Reshaping a nanobody against the HigA antitoxin

The target is a bacterial HigA family addiction module antitoxin: MRISQYQLAKAINVPARRINEIVHGKRAVTPDTGLRLSRYFGLSERFWLNLQMQYDLEVTKDSLQERLDSEVKPLSCHHSKWI

The starting binder is this nanobody, numbered sequentially along its chain: QVQLVETGGGLVQAGGSLRLSCAASGRISSKSDIAWFRQAPGTEREFVALILPNGYALYADSVKGRFVISRDNDKNMAYLQMNSLKSEDTAIYYCGAGSSDLIFLIALFIEYSYWGQGTQVTVSS

Predicted starting complex, target first:
């Protein structure tokens, strides 16, 4: 079955603009919207928020990873000095 | 848009195992999400499993602990290892792949065009 963005918005009782903005990357999934989507599709309550976090993390790593390694040293790199 | 072909379905006794394969007819990017859905007669298509490029995997509650999704980027393949199969696992299984973002993921739930013919899995008692 194919569902339009409008039909999805109606099914989960949110404004159609909200779904449109999410699918165009202009709006994050909130806990409220995430719970509604999970119930509609028969998924666990954390499904959408967990995936959003994973996607955001990967995007951030793509832009930050090299700088992160040089700018922040793990605590374990200092461990021998603190004992 | 990548065309995917599912293989490995068949008849298996309850408690048995099957391994499904998802092969690209084109090129699957190592940066793509890969997902499995299934559909039994008279039901809506349901999510089974998803694996992200970084290896993060997510499963439907009904299959968690029994199914394992994996990928082999060198071969442009993804796999669904199905263990401890139950009669309620009987369905046509579909794989899909695309951009690793919420936009594409939502499209997987609402668009038929991302899915192939599927492979039938039948679990007998």
């Amino acid at each position: 079955m194919r569902i339009s963005q409008y039909q999805l918005a109606k099914a989960i009782n949110v404004p159609a603009r909200r779904i449109n903005e999410i699918v165009h990357g202009k709006r994050a999934v909130t806990p409220d919207t995430g719970l509604r989507l999970s119930r509609y599709f028969g998924l666990s309550e954390r499904f959408w928020l967990n995936l959003q976090m994973q996607y955001d993390l990967e995007v951030t790593k793509d832009s930050l990873q090299e700088r992160l390694d040089s700018e922040v040293k793990p605590l374990s790199c200092h461990h021998s000095k603190w004992i | 848009q990548v065309q995917l072909v599912e293989t490995g379905g068949g008849l298996v006794q309850a408690g048995g195992s099957l391994r499904l394969s998802c092969a690209a007819s084109g090129r699957i990017s190592s940066k793509s999400d890969i997902a499995w859905f299934r559909q039994a007669p008279g039901t809506e298509r349901e999510f089974v499993a998803l694996i992200l490029p970084n290896g993060y995997a997510l499963y439907a509650d009904s299959v968690k602990g029994r199914f394992v999704i994996s990928r082999d980027n060198d071969k442009n393949m993804a796999y669904l290892q199905m263990n401890s199969l139950k009669s309620e696992d009987t369905a046509i299984y579909y794989c899909g792949a695309g951009s690793s973002d919420l936009i594409f993921l939502i499209a997987l739930f609402i668009e038929y065009s991302y899915w192939g013919q599927g492979t039938q899995v039948t679990v007998s008692s």

All structures and binding outcomes here are predictions from modelled interfaces, not measurements.

Round 1. If p.Glu111Gly were the only difference from the starting design, would predicted binding stay the same?

Result: No, it would increase. In the binder's CDR3 loop, Glu111 forms a salt bridge with target Arg2, whereas glycine only grazes Met1 and Arg2. Binder Tyr112 also loses touch with target Met1. These losses don't explain the gain, though glycine's small size or flexibility may help. The replacement is carried forward.

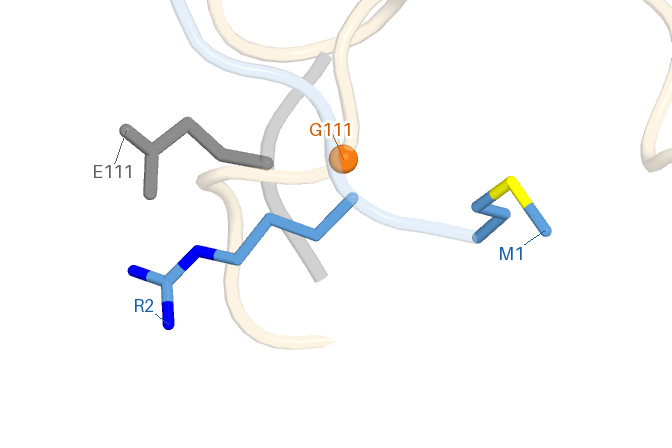
p.Glu111Gly beside target Met1 and Arg2, with the old side chain gray, the new one orange and target residues blue. The close-ups each come from a single predicted structure, whose polar contacts are dashed; some don't hold up in repeat predictions, and the text doesn't count them.

Round 2. Is p.Leu102Glu + p.Gly111Ser predicted to help binding, hinder it, or neither?

Result: A large hindrance. In the best design so far, CDR3's Leu102 rests against target Trp48, Gln52 and Tyr55. The variant cannot be placed reliably, so its contacts are unknown. A charge on that largely nonpolar helical surface is a plausible cause, but the serine may contribute. Neither replacement is kept.

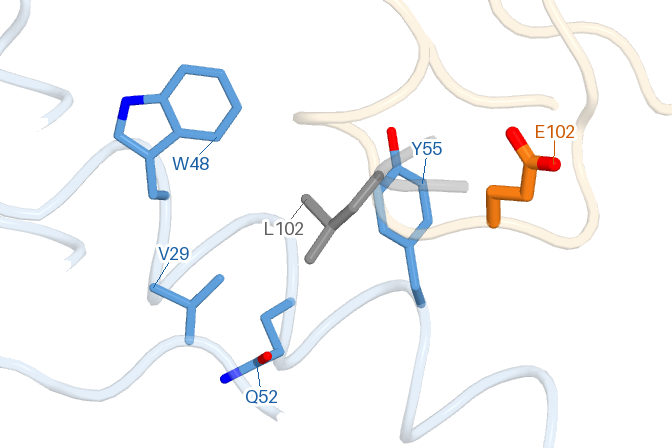
p.Leu102Glu laid onto the earlier pose, near target Trp48, Gln52 and Tyr55.

Round 3. What affinity change is expected for p.Tyr56Leu + p.Ile103Val?

Result: A large decrease. Beforehand, Tyr56 in CDR2 lies against target Gln54, and Ile103 in CDR3 touches target Val23 and His24. Both side chains shrink, and no dependable binding arrangement emerges. This pair alone cannot tell us which matters, and both are dropped.

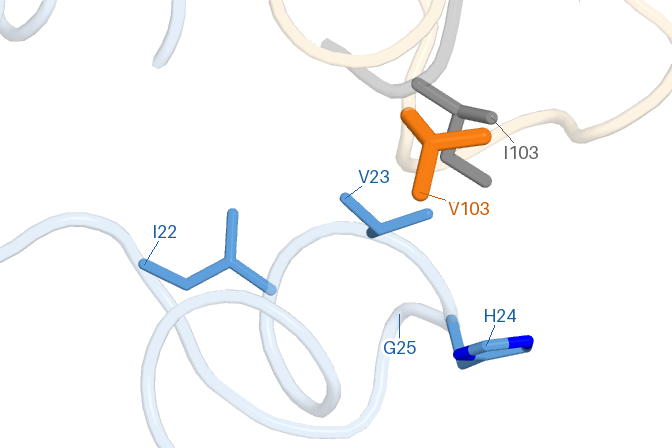
p.Ile103Val near target Ile22, Val23 and His24.

Round 4. Does p.Leu105Ile + p.Tyr112Gly weaken or strengthen the modelled association?

Result: It strengthens it. At CDR3 position 105, isoleucine keeps leucine's contacts with target Trp48 and Leu51 but gives up target Phe47. Tyr112 had touched target Arg2, while glycine has no consistent partner. Elsewhere, binder Asp33 gains contact with target Tyr55, and binder Leu102 with target Leu51. The binder may sit more snugly on that helix, although neither replacement can take sole credit. Both are carried forward.

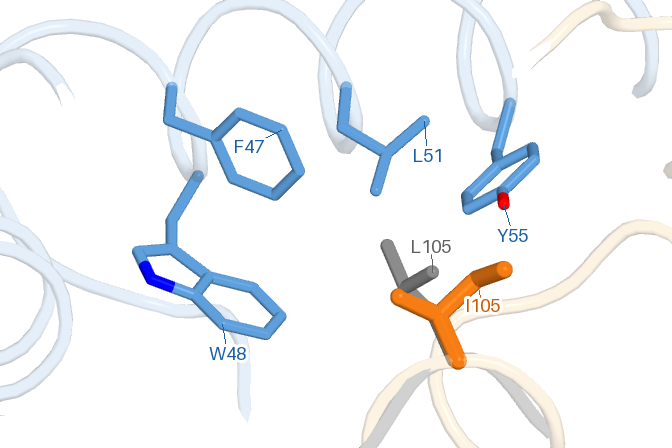
p.Leu105Ile among target Phe47, Trp48, Leu51 and Tyr55.

Round 5. Is the binder predicted to be worse after p.Tyr56Leu than the best design so far?

Result: Yes, it binds far worse in the model. With the tyrosine that leans on target Gln54 replaced, the complex has no trustworthy pose. This change alone could therefore account for round 3. A flat aromatic ring may cover the glutamine, or support CDR2, in a way leucine cannot. Tyr56 stays.

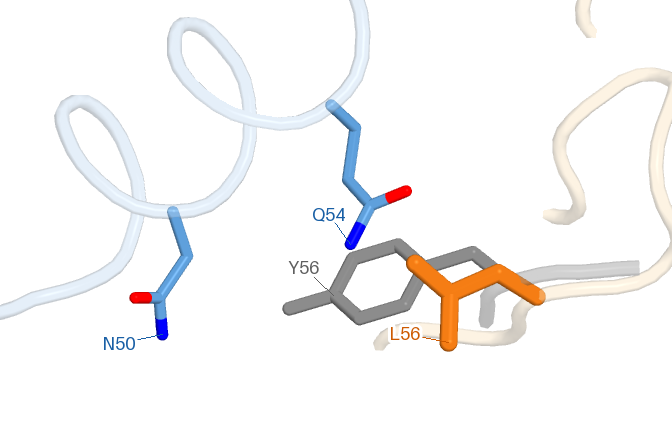
p.Tyr56Leu laid onto the earlier pose, beside target Asn50 and Gln54.

Round 6. Is the predicted effect of p.Ile103Arg + p.Ile110Phe on affinity enhancing, neutral or detrimental?

Result: Detrimental. Arg103 keeps isoleucine's contact with target Val23 and adds His24. Phe110, also in CDR3, preserves the backbone hydrogen bond and contact with target Ile3, and extends to Ser4, Gln5 and Leu8. The wider contact doesn't explain the decline. A charge beside the nonpolar valine or an oversized ring could be responsible, and both are discarded.

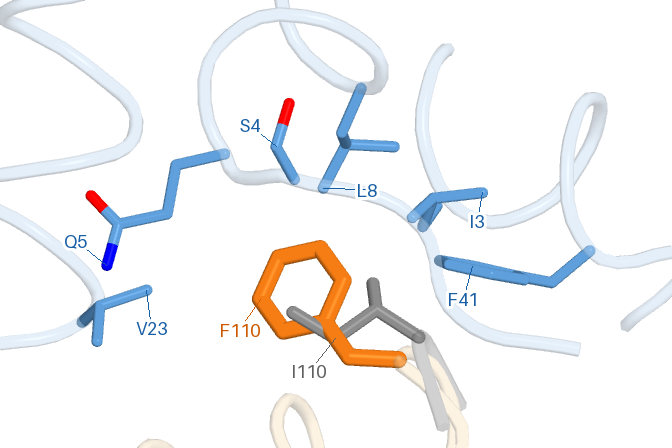
p.Ile110Phe near target Ile3, Ser4, Gln5 and Leu8.

Round 7. Would predicted binding hold steady if p.Leu102Asp + p.Phe109Asp were the only changes to the best design so far?

Result: No, it would fall sharply. Leu102 covers target Trp48, Leu51, Gln52 and Tyr55, while CDR3's Phe109 nestles among target Phe41, Leu43, Phe47 and Trp48. Asp102 merely brushes target Val23, and Asp109 hydrogen bonds to the backbone of target Met1. The binder shifts, bringing its Phe104 against target Ile22 and Val29 and taking its Ile105 off target Trp48. Short, charged side chains probably cannot substitute on this hydrophobic surface, so the originals remain.

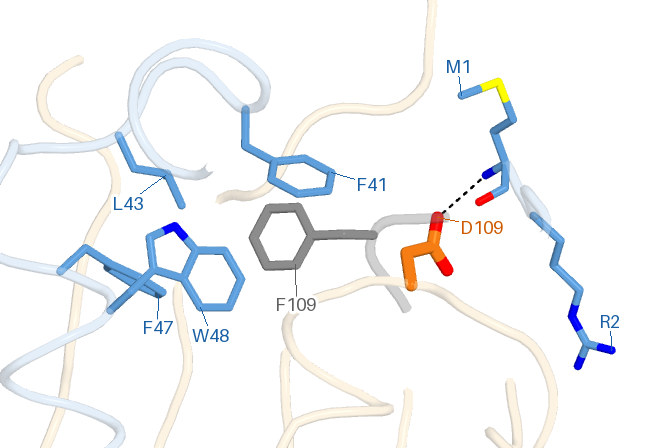
p.Phe109Asp with target Met1, Phe41, Leu43, Phe47 and Trp48.

Round 8. What is the predicted verdict on p.Ile105Val + p.Gly111Asp: help, hindrance or neither?

Result: Neither, really. Val105 touches target Trp48 and Leu51 as isoleucine does, and Asp111 restores a salt bridge to target Arg2. Binder Ile110 also reaches target Phe41, and binder Gly112 forms a backbone hydrogen bond with target Met1. These additions bring no net gain, perhaps because an exposed ion pair competes with water. The pair is not adopted.

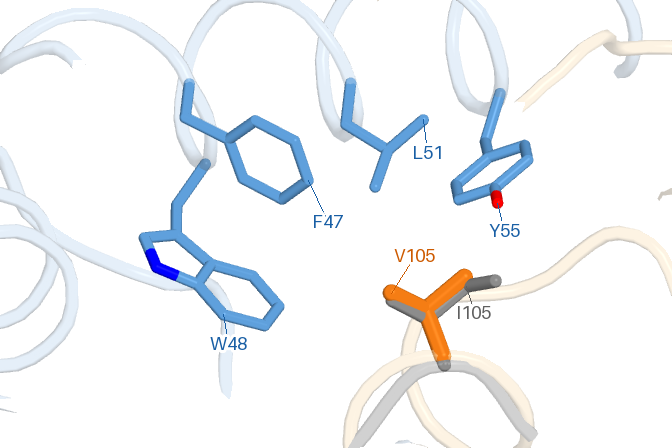
p.Ile105Val near target Phe47, Trp48 and Leu51.

Round 9. How is affinity expected to change with p.Ser100Arg + p.Ile110Leu?

Result: A large decrease. CDR3's Ser100 only skims target Tyr55, whereas arginine lies against it and forms a salt bridge with target Asp62. Leu110 touches target Ile3 and Phe41, but the backbone hydrogen bond to Ile3 disappears. Losing that bond may be costly, though either replacement could be behind it. Neither is retained.

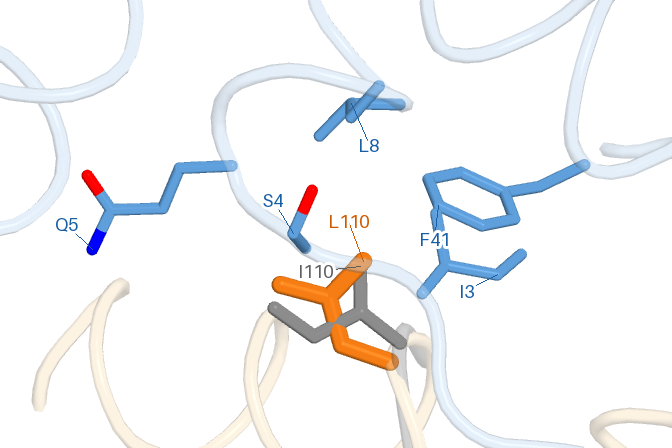
p.Ile110Leu near target Ile3, Leu8 and Phe41.

Round 10. Does p.Asn54Gln tighten or loosen the predicted association?

Result: It does neither. In CDR2, Asn54 hydrogen bonds to target Gln54 and Glu58. The longer glutamine keeps the bond to Glu58 and lies against it, but loses the other bond. Either amide seems to suit this polar spot, and asparagine stays.

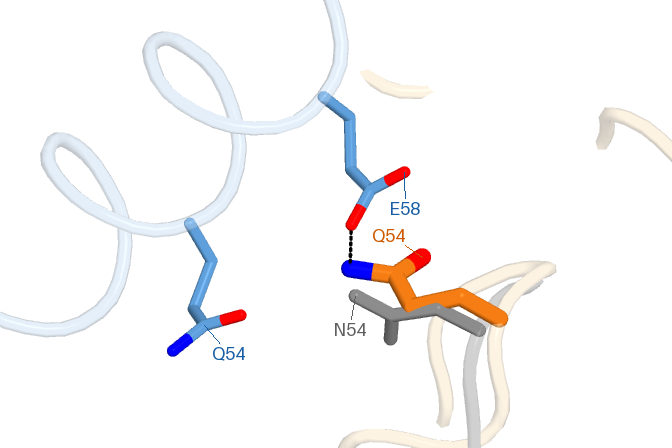
The binder's p.Asn54Gln beside target Gln54 and Glu58.

Round 11. Is the modelled binder any worse after p.Asp101Asn?

Result: No, predicted binding is about the same. Both residues make only glancing contact with target Tyr55, which binder Ile105 now also touches. The charge at this CDR3 position apparently matters little, and the replacement is set aside.

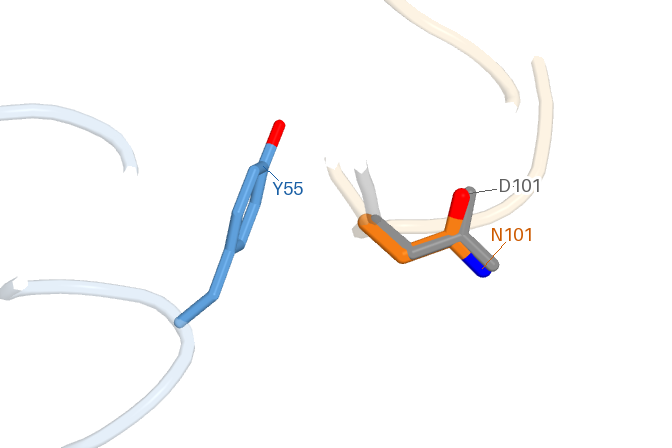
p.Asp101Asn next to target Tyr55.

Round 12. Would you class the computed effect of p.Ile105Val as enhancing, neutral or detrimental?

Result: Neutral. Valine is a carbon shorter yet still reaches target Trp48 and Leu51, so either branched hydrophobic side chain seems adequate. This also suggests that Asp111 was roughly neutral in round 8. Ile105 remains.

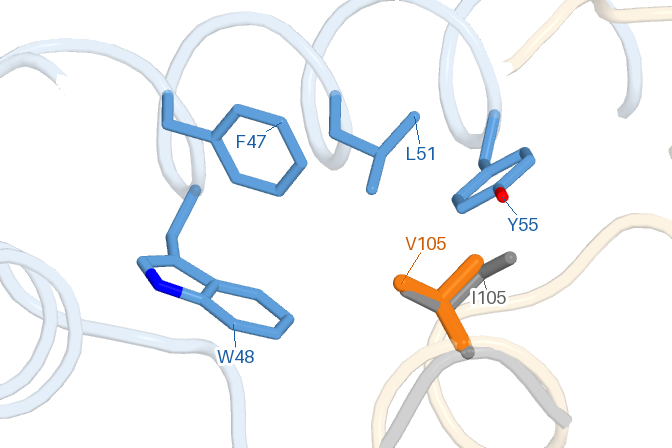
p.Ile105Val beside target Trp48, Leu51 and Tyr55.

Round 13. With p.Asp33Ser + p.Tyr56Asp as the only differences from the best design so far, would predicted binding be unchanged?

Result: No, it would drop steeply. Asp33 in CDR1 touches and hydrogen bonds to target Tyr55, next to the Gln54 that binder Tyr56 covers. The variant's position on the target is uncertain. Given round 5, losing the ring may be enough, which leaves the serine's effect unknown. Both are dropped.

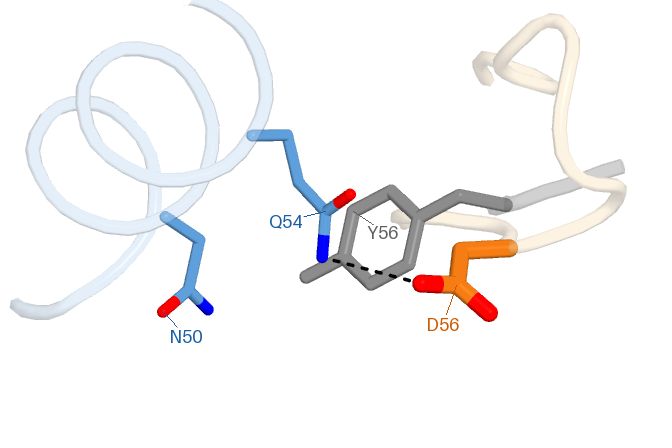
p.Tyr56Asp near target Asn50 and Gln54.

Round 14. Should we expect p.Ile103Gly + p.Ile110Leu to help binding, hinder it, or neither?

Result: A help. Gly103 all but gives up isoleucine's contact with target Val23. Leu110 keeps the backbone hydrogen bond and contact with target Ile3 while reaching the helical Gln5 and Leu8. The same leucine lacked that bond in round 9, so its fit seems to depend on the rest of the loop. Glycine may let CDR3 settle differently, but the credit belongs to the pair. Both are carried forward.

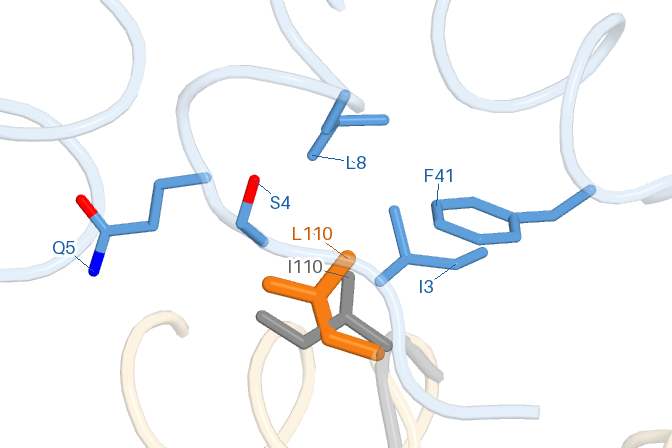
p.Ile110Leu among target Ile3, Gln5 and Leu8.

Round 15. What is the expected affinity change for p.Ile106Leu + p.Leu110Gly?

Result: A decrease. At CDR3 position 106, leucine keeps target Trp48 but trades Val23 for Leu37. Gly110 holds the backbone bond to target Ile3 but loses leucine's packing against Ile3, Gln5 and Leu8. That lost packing is a likely cost, although the two effects cannot be separated. Neither is kept.

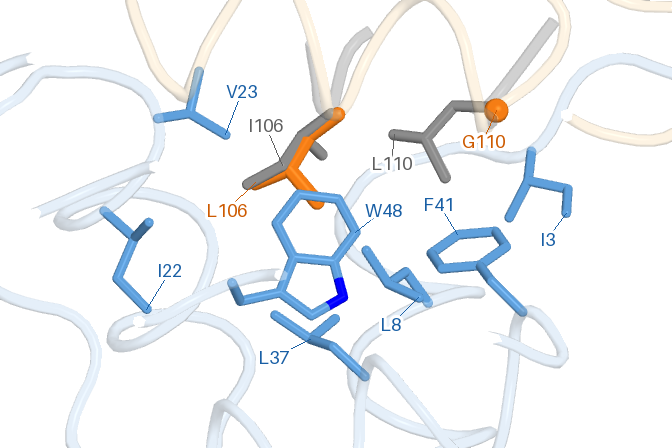
p.Leu110Gly + p.Ile106Leu near target Ile3, Leu8, Val23, Leu37 and Trp48.

Round 16. Is p.Gly111Phe predicted to weaken or strengthen the association?

Result: It weakens it greatly. Glycine sits lightly by target Met1 and Arg2, and with phenylalanine there is no convincing pose. A bulky ring might disturb the neighbouring backbone bond between binder Leu110 and target Ile3. Glycine stays.

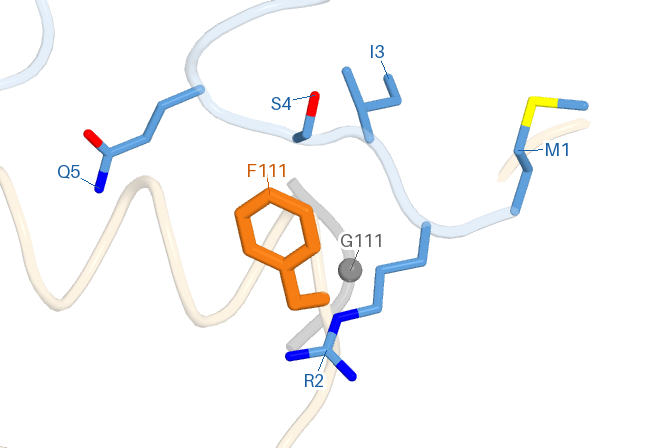
p.Gly111Phe laid onto the earlier pose, near target Met1, Arg2 and Ile3.

Round 17. Is predicted binding worse after p.Gly111Leu than for the best design so far?

Result: Yes, far worse in the model. Glycine's faint contact with target Met1 and Arg2 again gives way to a complex that cannot be placed reliably. Since acidic residues leave the interface intact here, hydrophobic bulk seems a likelier problem than simply having a side chain. The leucine is discarded.

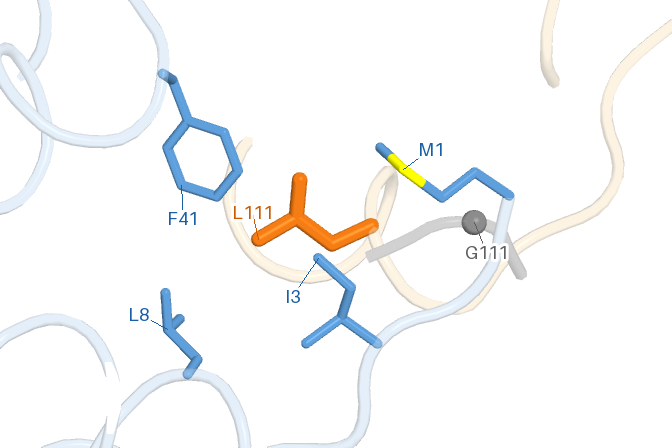
p.Gly111Leu near target Met1, Ile3, Leu8 and Phe41.

The best design overall comes from round 14 and carries p.Ile103Gly + p.Leu105Ile + p.Ile110Leu + p.Glu111Gly + p.Tyr112Gly. It is predicted to bind far better than the start, with a confidently modelled interface.

Its sequence is: QVQLVETGGGLVQAGGSLRLSCAASGRISSKSDIAWFRQAPGTEREFVALILPNGYALYADSVKGRFVISRDNDKNMAYLQMNSLKSEDTAIYYCGAGSSDLGFIIALFLGGSYWGQGTQVTVSS

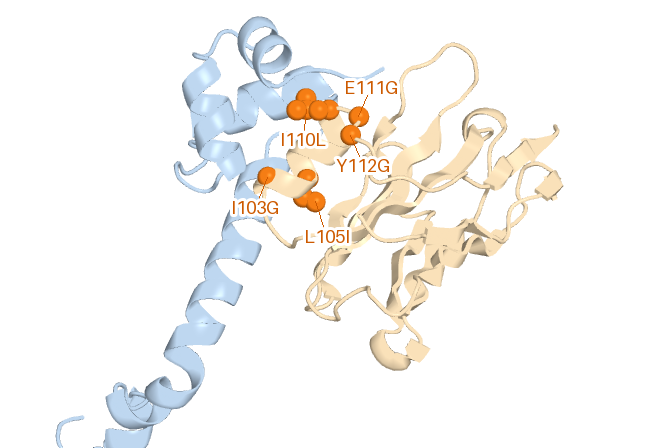
The final complex, with the target pale blue, the binder pale orange and side chains that differ from the start as orange spheres.

The predictions favor hydrophobic cover for the target's Phe41, Leu43, Phe47, Trp48 and Leu51. Binder Leu102, Ile105 (or valine), Ile106 and the aromatic Phe109 supply it, supported by binder Phe47, Leu50, Leu52 and Leu58. Along the helix bearing target Gln54, Tyr55 and Glu58, they favor keeping binder Tyr56, an amide at binder position 54 and the hydrogen bond from binder Asp33.

Near the target's N-terminus, the favored arrangement is a backbone hydrogen bond from binder position 110 to Ile3, with leucine covering target Ile3, Gln5 and Leu8. Glycine suits binder position 111 and, as part of paired replacements, 103 and 112. A salt bridge to target Arg2 appears dispensable. The predictions argue against replacing binder Tyr56, against large hydrophobic residues at 111 and, on evidence from pairs only, against acidic residues at 102 and 109.